A nanobody against a GYD family protein

The starting design is a nanobody that sets all three CDR loops and part of its framework against a GYD family protein from a Rhodospirillaceae bacterium. Experimental measurements play no part here: the structures and the effects on binding are all computational predictions.

Target sequence: MATFIMLMNLTDEGIKGIKDAAARRAEAEKILGQLGGEIKASYMTMGSFDRVIVVDFPDGNGMAKFAIALGSRGFARSTTLRAFDTDEAAAIIAGAP

Starting nanobody: QVQLQESGGGVVGPGGSLRLACAFSGRLSSNYIVAWFRQTPGEERDFVAAIIWSGGRTSYGDFVEGRFTITRDNAKNTVNLQMNFLKPEDTADYYCAAILPYGLSGDYDYWGQGTQVTVSS

The predicted pose of the binder on its target:
């Protein structure tokens, strides 16, 4: 499993259509499950983003598909970071040319 | 469990003002967006305004045209809708809601019972 961090903002369209949020949550959960994703943590944030989600996927292709699926609906925009825990990061740093 | 209670509805002449309040009983997590909707008989609910806790971002339905202002009072645990320059077409039942935009399928949105606003000449 690879860890990703999604930094998310609702679009104006997403806010104006917020009455449909329950349906959006159900659809997003279904897509997440189809792609093998697992939400590890979710935070409301103050500042440049509305929400930060920590999510695991089997690989980056699943994460990319999830981001495309959510973005195509137009309700939110996201920026995705690949995240490494302390041990993973140490190995990567040690192996860098 | 959270309950939402609207207040401040009533009858006003064209060009008048009303201030609606949405009071929360219980704890509402900071993940919720609070929004106002309105509904006339035989119509779908229209989005009026929303406030996102983080950064105080607000959004308004196009028909608002700068006449309404949504605000949050964390000390009083309320979200208020100041409505100015009211028109007869603003006559409707007004509902507040607390909605999770990014929650899971098992999460619950909360709706108030509504308060009537009537703008009559």
């Amino acid at each position: 499993m690879a860890t990703f961090i999604m930094l998310m903002n609702l679009t104006d369209e997403g806010i104006k259509g917020i009455k449909d949020a329950a349906a959006r949550r159900a659809e997003a959960e279904k897509i997440l499950g189809q792609l093998g994703g697992e939400i590890k943590a979710s935070y409301m944030t103050m500042g440049s983003f509305d929400r930060v989600i920590v999510v695991d996927f089997p690989d980056g292709n699943g994460m990319a598909k999830f981001a495309i699926a959510l973005g195509s609906r137009g309700f939110a925009r996201s920026t995705t970071l690949r995240a490494f825990d302390t041990d993973e990061a140490a190995a990567i740093i040690a192996g860098a040319p | 469990q959270v309950q939402l209670q609207e207040s401040g509805g009533g009858v006003v002449g064209p060009g008048g003002s009303l201030r609606l309040a949405c009071a929360f009983s219980g704890r509402l997590s900071s993940n919720y967006i609070v929004a106002w909707f309105r509904q006339t008989p035989g119509e779908e609910r229209d989005f009026v305004a929303a406030i996102i806790w983080s950064g105080g971002r607000t959004s308004y339905g196009d028909f608002v045209e700068g006449r309404f202002t949504i605000t949050r009072d964390n000390a009083k645990n309320t979200v208020n809708l100041q409505m100015n320059f009211l028109k007869p077409e603003d006559t409707a039942d007004y509902y507040c809601a607390a909605i999770l935009p990014y929650g899971l399928s098992g999460d619950y949105d909360y709706w108030g019972q509504g308060t009537q606003v009537t703008v009559s000449s």

Residues are numbered sequentially along each chain, with no antibody scheme. In CDR3, Tyr102 lies against the target's strand residues Met8, Leu10, Arg51 and Ala76, while Ser105 and Asp109 reach the target's helical Glu29 and Arg25. CDR1 and CDR2 meet target Met44, and Arg57 of CDR2 pairs with target Asp50. Hydrophobic binder residues cover target Ile15 and Ile18, and framework Asp62 and Glu44 form salt bridges with target Lys16 and Lys19. Each round mutates the template, meaning the best design to that point, and is judged against it.

Round 1 introduces A35F, S54M and D109N, and predicted affinity is lower. Binder Ala35 in CDR1 only grazes target Ile18, Ser54 in CDR2 hydrogen-bonds to the backbone of target Thr45, and Asp109 pairs with target Arg25. The mutations add bulk and remove a hydroxyl and a charge, but the variant has no reliable placement to show which matters.

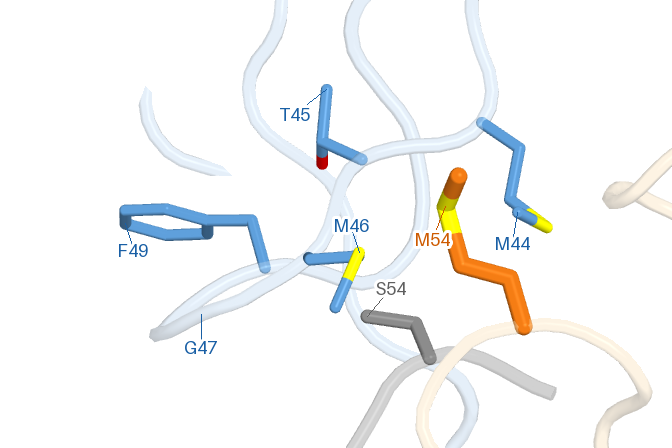
S54M near target Met44, Thr45 and Met46, with the variant laid onto the template's pose; in the close-ups, old side chains are gray, new ones orange and target residues blue. Only one of the repeated predictions is pictured each time, with dashes for its possible hydrogen bonds; only those that persist from model to model count as bonds in the text.

Round 2, with S54R, S105L and D107T, is far inferior by the score. Leucine cannot replace the side-chain hydrogen bond from binder Ser105 to target Glu29, and threonine removes a negative charge near target Arg25. Arginine puts a long cation where a small serine met the target backbone. Any of these could hurt, and the pose is too uncertain to choose among them.

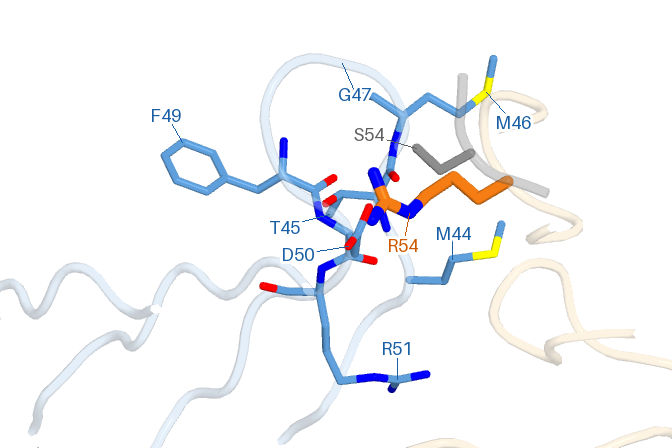
S54R near target Thr45, Met46 and Asp50, with the variant laid onto the template's pose.

Round 3 pairs G103L with L104S in CDR3 and leaves predicted affinity about the same. Both original residues make only glancing contacts. The new Leu103 reaches a hydrophobic group including target Met8, Ile39, Ile53, Phe66 and Leu70, and Ser104 hydrogen-bonds to target Arg51. However, binder Asn31 loses Arg51 and Tyr102 loses its hydrogen bond to the target's Leu10 backbone. Gains and losses may cancel, and the starting design remains the template.

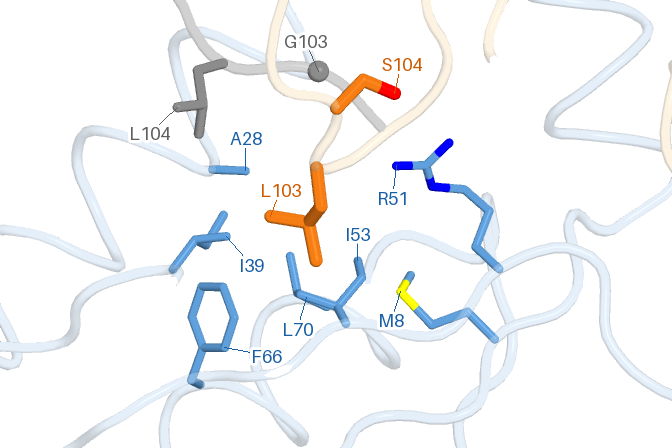
G103L and L104S among target Met8, Ile39, Arg51 and Phe66, with the old binder laid onto the new pose.

The mutations in round 4, S59N and Y102S, are expected to reduce affinity greatly. Binder Ser59 rests against target Ile15, a poor partner for an amide, and serine at 102 is too short to span the strand residues that the tyrosine covers. Losing the ring is a plausible cause, though no dependable complex emerges to confirm it.

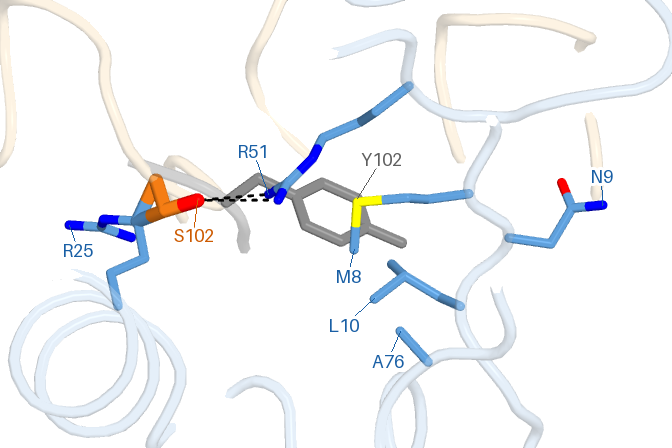
Y102S beside target Met8, Leu10, Arg51 and Ala76.

Round 5 combines S30F, A50W and Y102V, and predicted affinity is much lower. Large rings replace small binder residues beside target Met44 and Ile15, where they may not fit. Valine keeps position 102 hydrophobic but lacks the reach and flat face of tyrosine. The binding mode is unresolved, so these remain inferences.

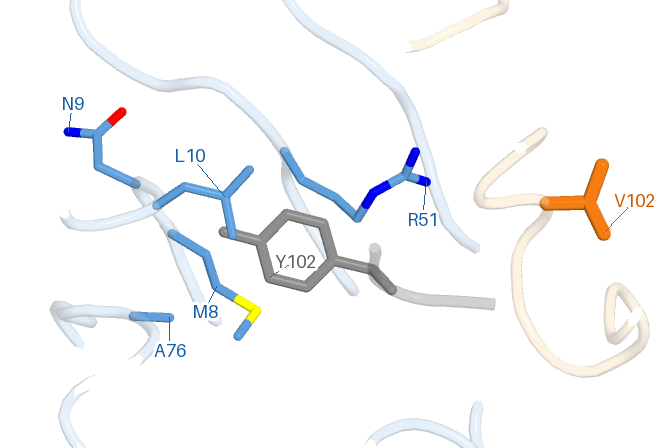
Y102V near target Met8, Leu10 and Arg51, with the variant laid onto the template's pose.

Round 6 makes I52L, S54W and S59I in CDR2, and the result is superior by the score. Leu52 keeps the contact with target Ile15. Trp54 retains a hydrogen bond to the target's Thr45 backbone and now also lies across Met44, Thr45 and Met46, while Ile59 extends from target Ile15 to Lys16. Binder Arg57 switches its salt bridge from target Asp50 to Asp12. Burying more nonpolar surface probably helps, though the credit belongs to the set. All three mutations enter the template.

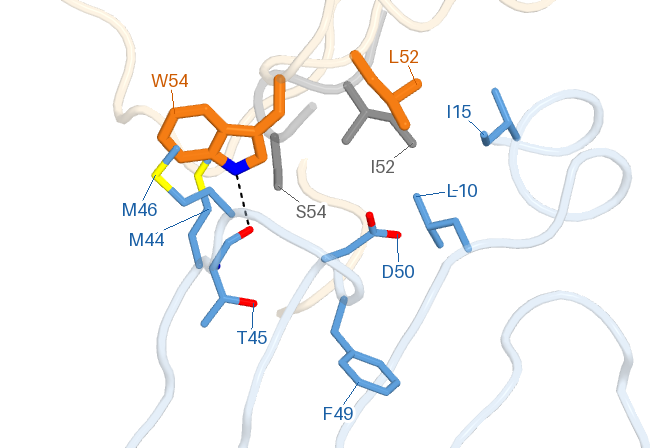
S54W and I52L with target Ile15, Met44, Thr45 and Met46.

In round 7, W54M and I99W give a far lower predicted affinity. Methionine gives up the broad indole face on the target's Met44 to Met46 stretch, and tryptophan may be too large where Ile99 of CDR3 meets target Ile18. The model cannot place this variant with any certainty.

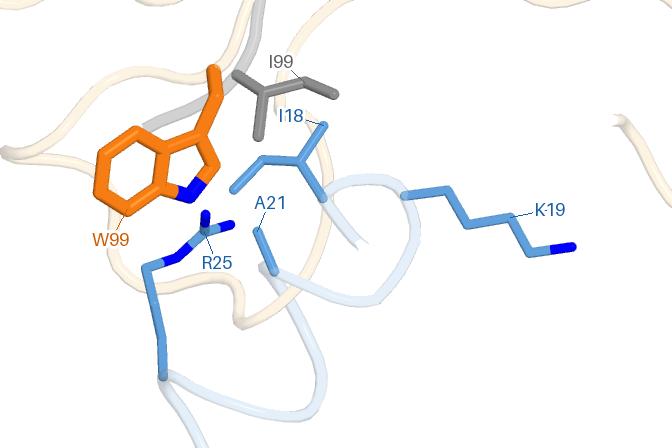
I99W near target Ile18, Lys19 and Arg25, with the variant laid onto the template's pose.

Round 8 brings R57S, Y102F and G103D, and is far inferior by the score. Binder Arg57 supplies the salt bridge to target Asp12 and a hydrogen bond to the Leu10 backbone, and serine has neither its charge nor its length. Phenylalanine drops only a hydroxyl, while aspartate adds charge and stiffness to CDR3 near target Arg25. There is no trustworthy pose to separate these effects.

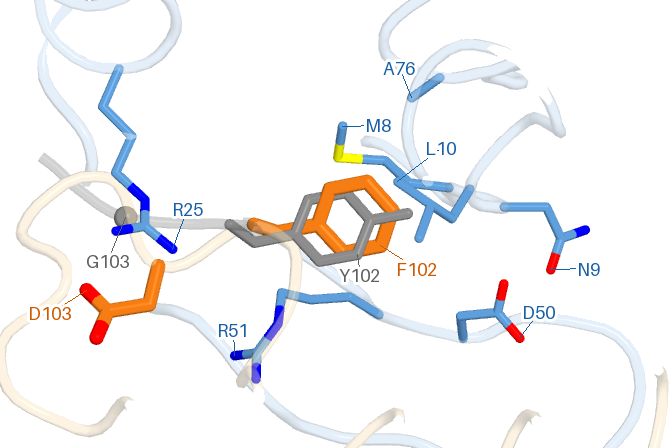
Y102F and G103D with target Met8, Leu10, Arg25 and Arg51.

Round 9 couples G55D with Y102F and is expected to enhance affinity. Phe102 covers the same target Met8, Leu10, Asp50 and Arg51 as the tyrosine, without its hydrogen bond to the Leu10 backbone. That bond is apparently dispensable, which points to R57S or G103D as the trouble in round 8. Asp55 replaces a CDR2 glycine that had no lasting contact and sits near target Asp50, a repulsion that does not explain the gain. A likelier contributor is binder Trp54, which now touches target Leu10 and hydrogen-bonds to Asp50, although Asn31, Trp53 and Arg57 each give up a contact. Both mutations are carried forward.

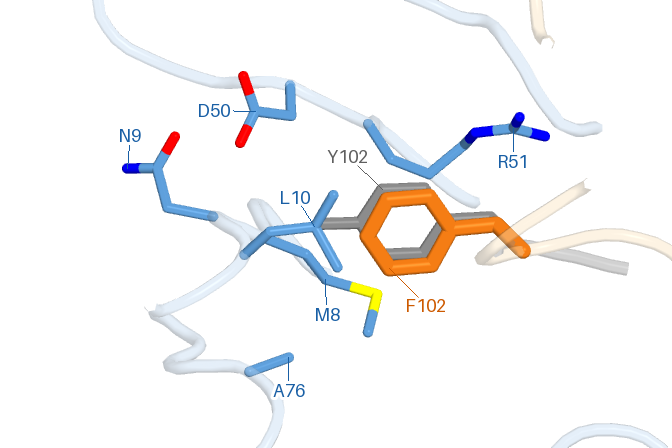
Y102F against target Met8, Leu10, Asp50 and Arg51.

With S30P, N31D and L104F in round 10, predicted affinity is higher. Pro30 keeps the serine's contact with target Met44 and may stiffen CDR1. Asn31 had been only brushing target Met44 and Arg51, whereas Asp31 sits against the methionine and forms a salt bridge with the arginine. Phe104 turns the leucine's marginal contacts into packing against target Ile39 and a backbone hydrogen bond to Arg25. Charge pairing and a closer hydrophobic fit could both contribute, and all three mutations join the template.

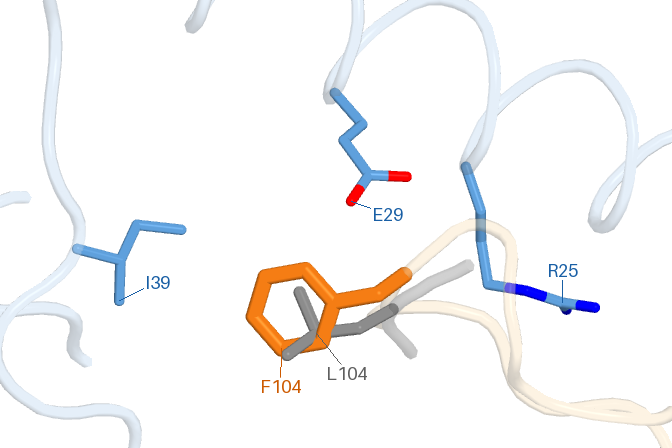
L104F with target Arg25, Glu29 and Ile39.

Round 11 tests F102N and D109L, which are expected to reduce affinity sharply. Asn102 holds none of the ring's contacts with target Met8, Leu10 and Arg51. Leu109 gives up the salt bridge to target Arg25 and touches Lys19 instead. Binder Pro30, Asp31 and Arg45 also lose interactions, suggesting that the disturbance spreads well beyond CDR3.

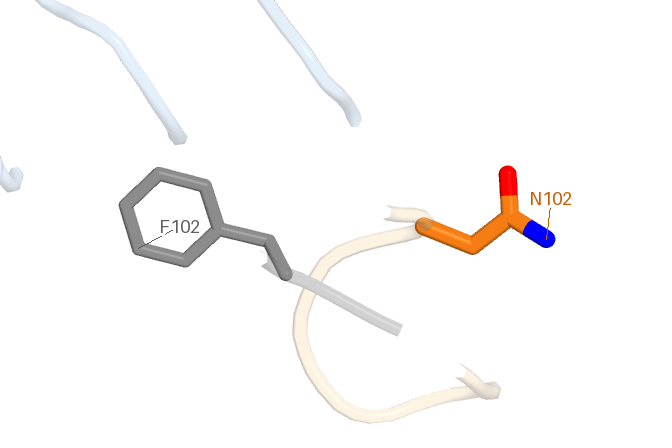
F102N, with the old binder laid onto the new pose and no target residue close enough to be drawn.

The round 12 variant, R57A with P101A and F102W, is far inferior by the score. Binder Arg57, which in this template pairs with target Asp50 again, becomes an alanine with no stable partner. Ala101 still touches target Leu10 as the proline did. Trp102 keeps the old ring's contacts and adds target Phe75 and Ala76, but binder Phe104 loses its backbone bond to target Arg25. The wider contact evidently does not make up for what is lost.

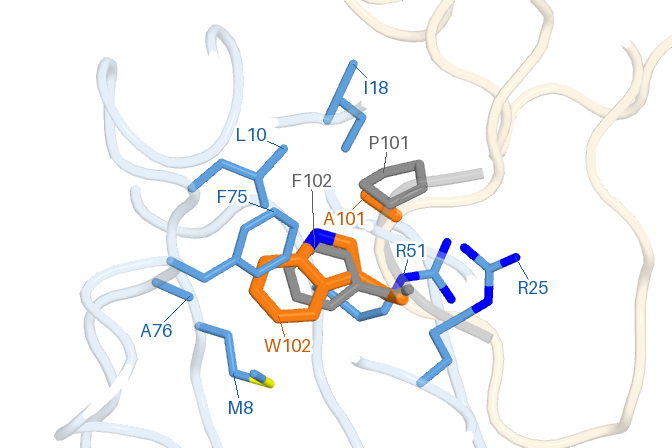
F102W and P101A with target Met8, Leu10, Arg51 and Phe75.

Round 13 applies R57Y, I99F and P101N, and predicted affinity is far lower. Tyrosine cannot form the salt bridge to target Asp50, phenylalanine may crowd target Ile18, and asparagine puts a polar group where proline meets target Leu10. No convincing pose is found, leaving each explanation tentative.

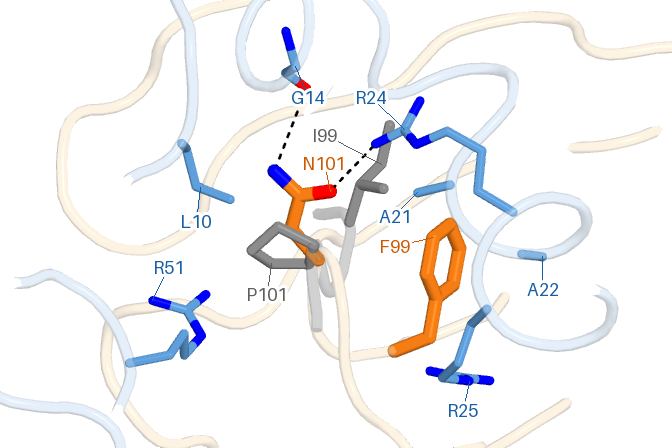
P101N and I99F near target Leu10, Ala21 and Arg25.

Round 14, carrying L52I, D55W and S105D, is inferior by the score. Ile52 still meets target Ile15. Trp55 removes the like-charge pairing with target Asp50 but only skims Gly47, and neighbouring binder Trp54 loses its contact with target Leu10 and its bond to Asp50. Asp105 trades the serine's hydrogen bonds to target Glu29 for a negative charge facing that carboxylate, a likely penalty.

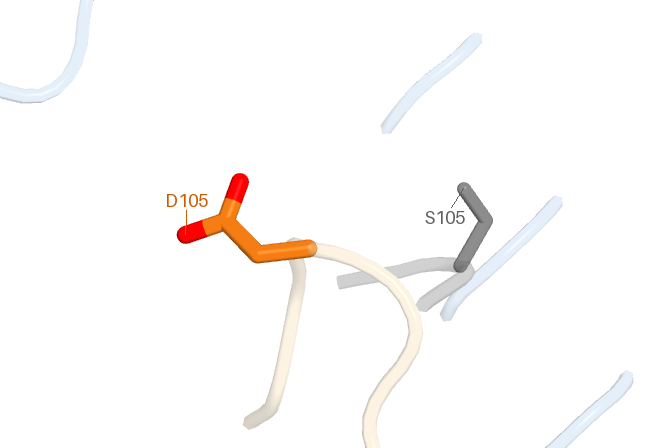
S105D, with the old binder laid onto the new pose and no target residue near enough to be drawn.

In round 15, I33E and F102N are expected to reduce affinity by a wide margin. Binder Ile33 in CDR1 lies against target Ile18, and Phe102 against target Met8, Leu10 and Arg51. Making both polar would be expected to weaken two hydrophobic contacts at once, though the variant's position on the target is undetermined.

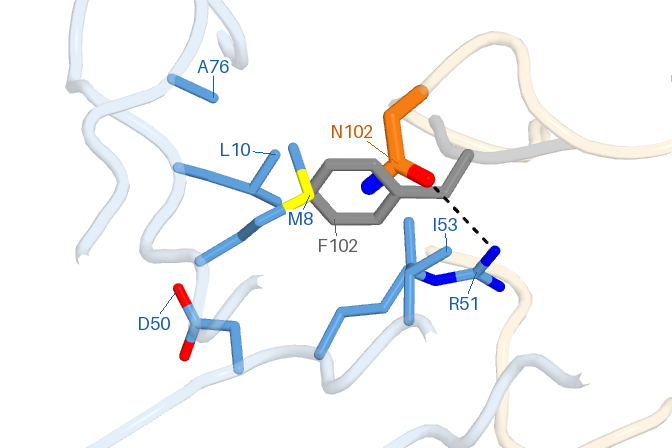
F102N near target Met8, Leu10 and Arg51.

Round 16 makes R57A and F102W, and predicted affinity is much lower. Ala57 forfeits the salt bridge to target Asp50. Trp102 adds target Asn9 and Ala76 to the ring's contacts, while binder Trp54 loses its hold on target Leu10 and Asp50. This is round 12 with Pro101 retained, so P101A is not needed for the large drop. Whether the missing arginine or the larger ring is responsible stays open.

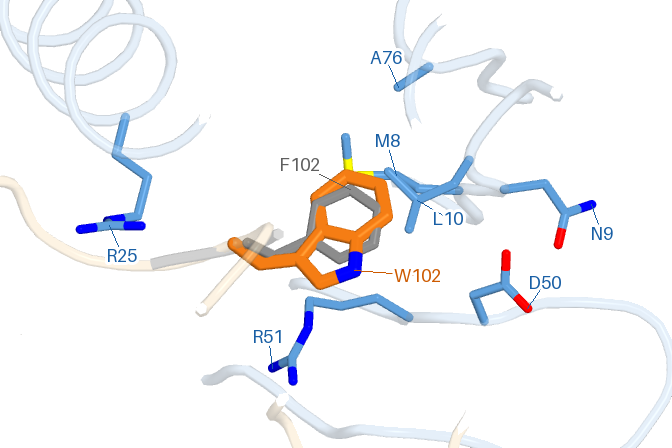
F102W with target Met8, Asn9, Leu10, Arg51 and Ala76.

Round 17 introduces D31E, G103A and D109P, and the variant is inferior by the score. Glu31 preserves the aspartate's contact with target Met44 and its salt bridge to Arg51, and Ala103 touches target Arg25 more fully than glycine did. But Pro109 abandons the salt bridge to that arginine, and the backbone hydrogen bonds to it from binder Leu100 and Phe104 disappear. A looser grip on Arg25 is the most plausible reading.

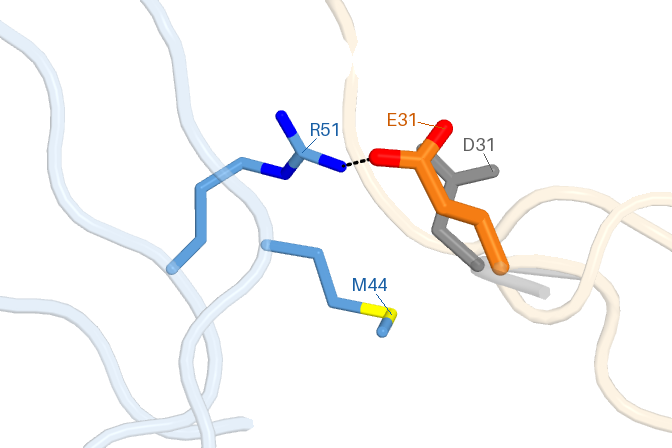
D31E with target Met44 and Arg51.

The best design overall is the round 10 template, carrying S30P, N31D, I52L, S54W, G55D, S59I, Y102F and L104F. It is far superior to the start by the score, and its interface is predicted with confidence.

Final nanobody: QVQLQESGGGVVGPGGSLRLACAFSGRLSPDYIVAWFRQTPGEERDFVAAILWWDGRTIYGDFVEGRFTITRDNAKNTVNLQMNFLKPEDTADYYCAAILPFGFSGDYDYWGQGTQVTVSS

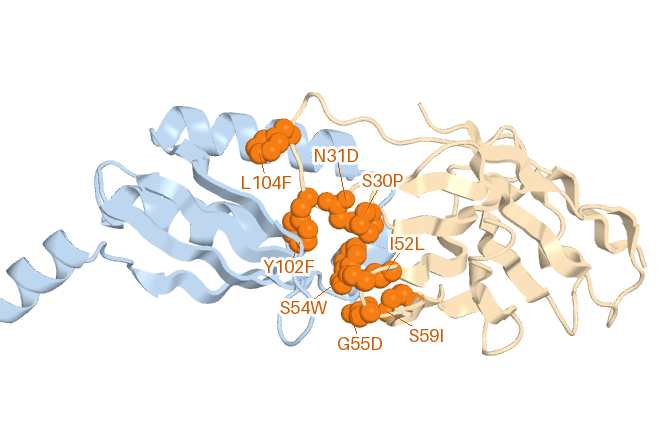
The whole final complex, with the target pale blue, the binder pale orange and the side chains that differ from the start as orange spheres.

The predictions favor a binder that covers this target's hydrophobic patches and matches the charges around them, although the mutations came in groups and no single preference is isolated. On the strand side, they favor a six-membered ring at binder position 102 against target Met8, Leu10 and Arg51, tryptophan at 54 against Leu10, Met44 and Asp50, and phenylalanine at 104 against Ile39. Aliphatic side chains suit binder positions 52 and 59 at target Ile15, and 33 and 99 at target Ile18. Among polar partners, they favor binder Asp31 for target Arg51, Arg57 for Asp50, Ser105 for Glu29, and Asp109 with the CDR3 backbone for Arg25, while the framework acids hold target Lys16 and Lys19.

The predictions argue against small or polar residues at binder position 102, aromatic bulk at 99, an acid facing target Glu29, and removing the charge at 57 or 109. Tryptophan at 102 is also doubtful, though it appears only alongside the loss of Arg57.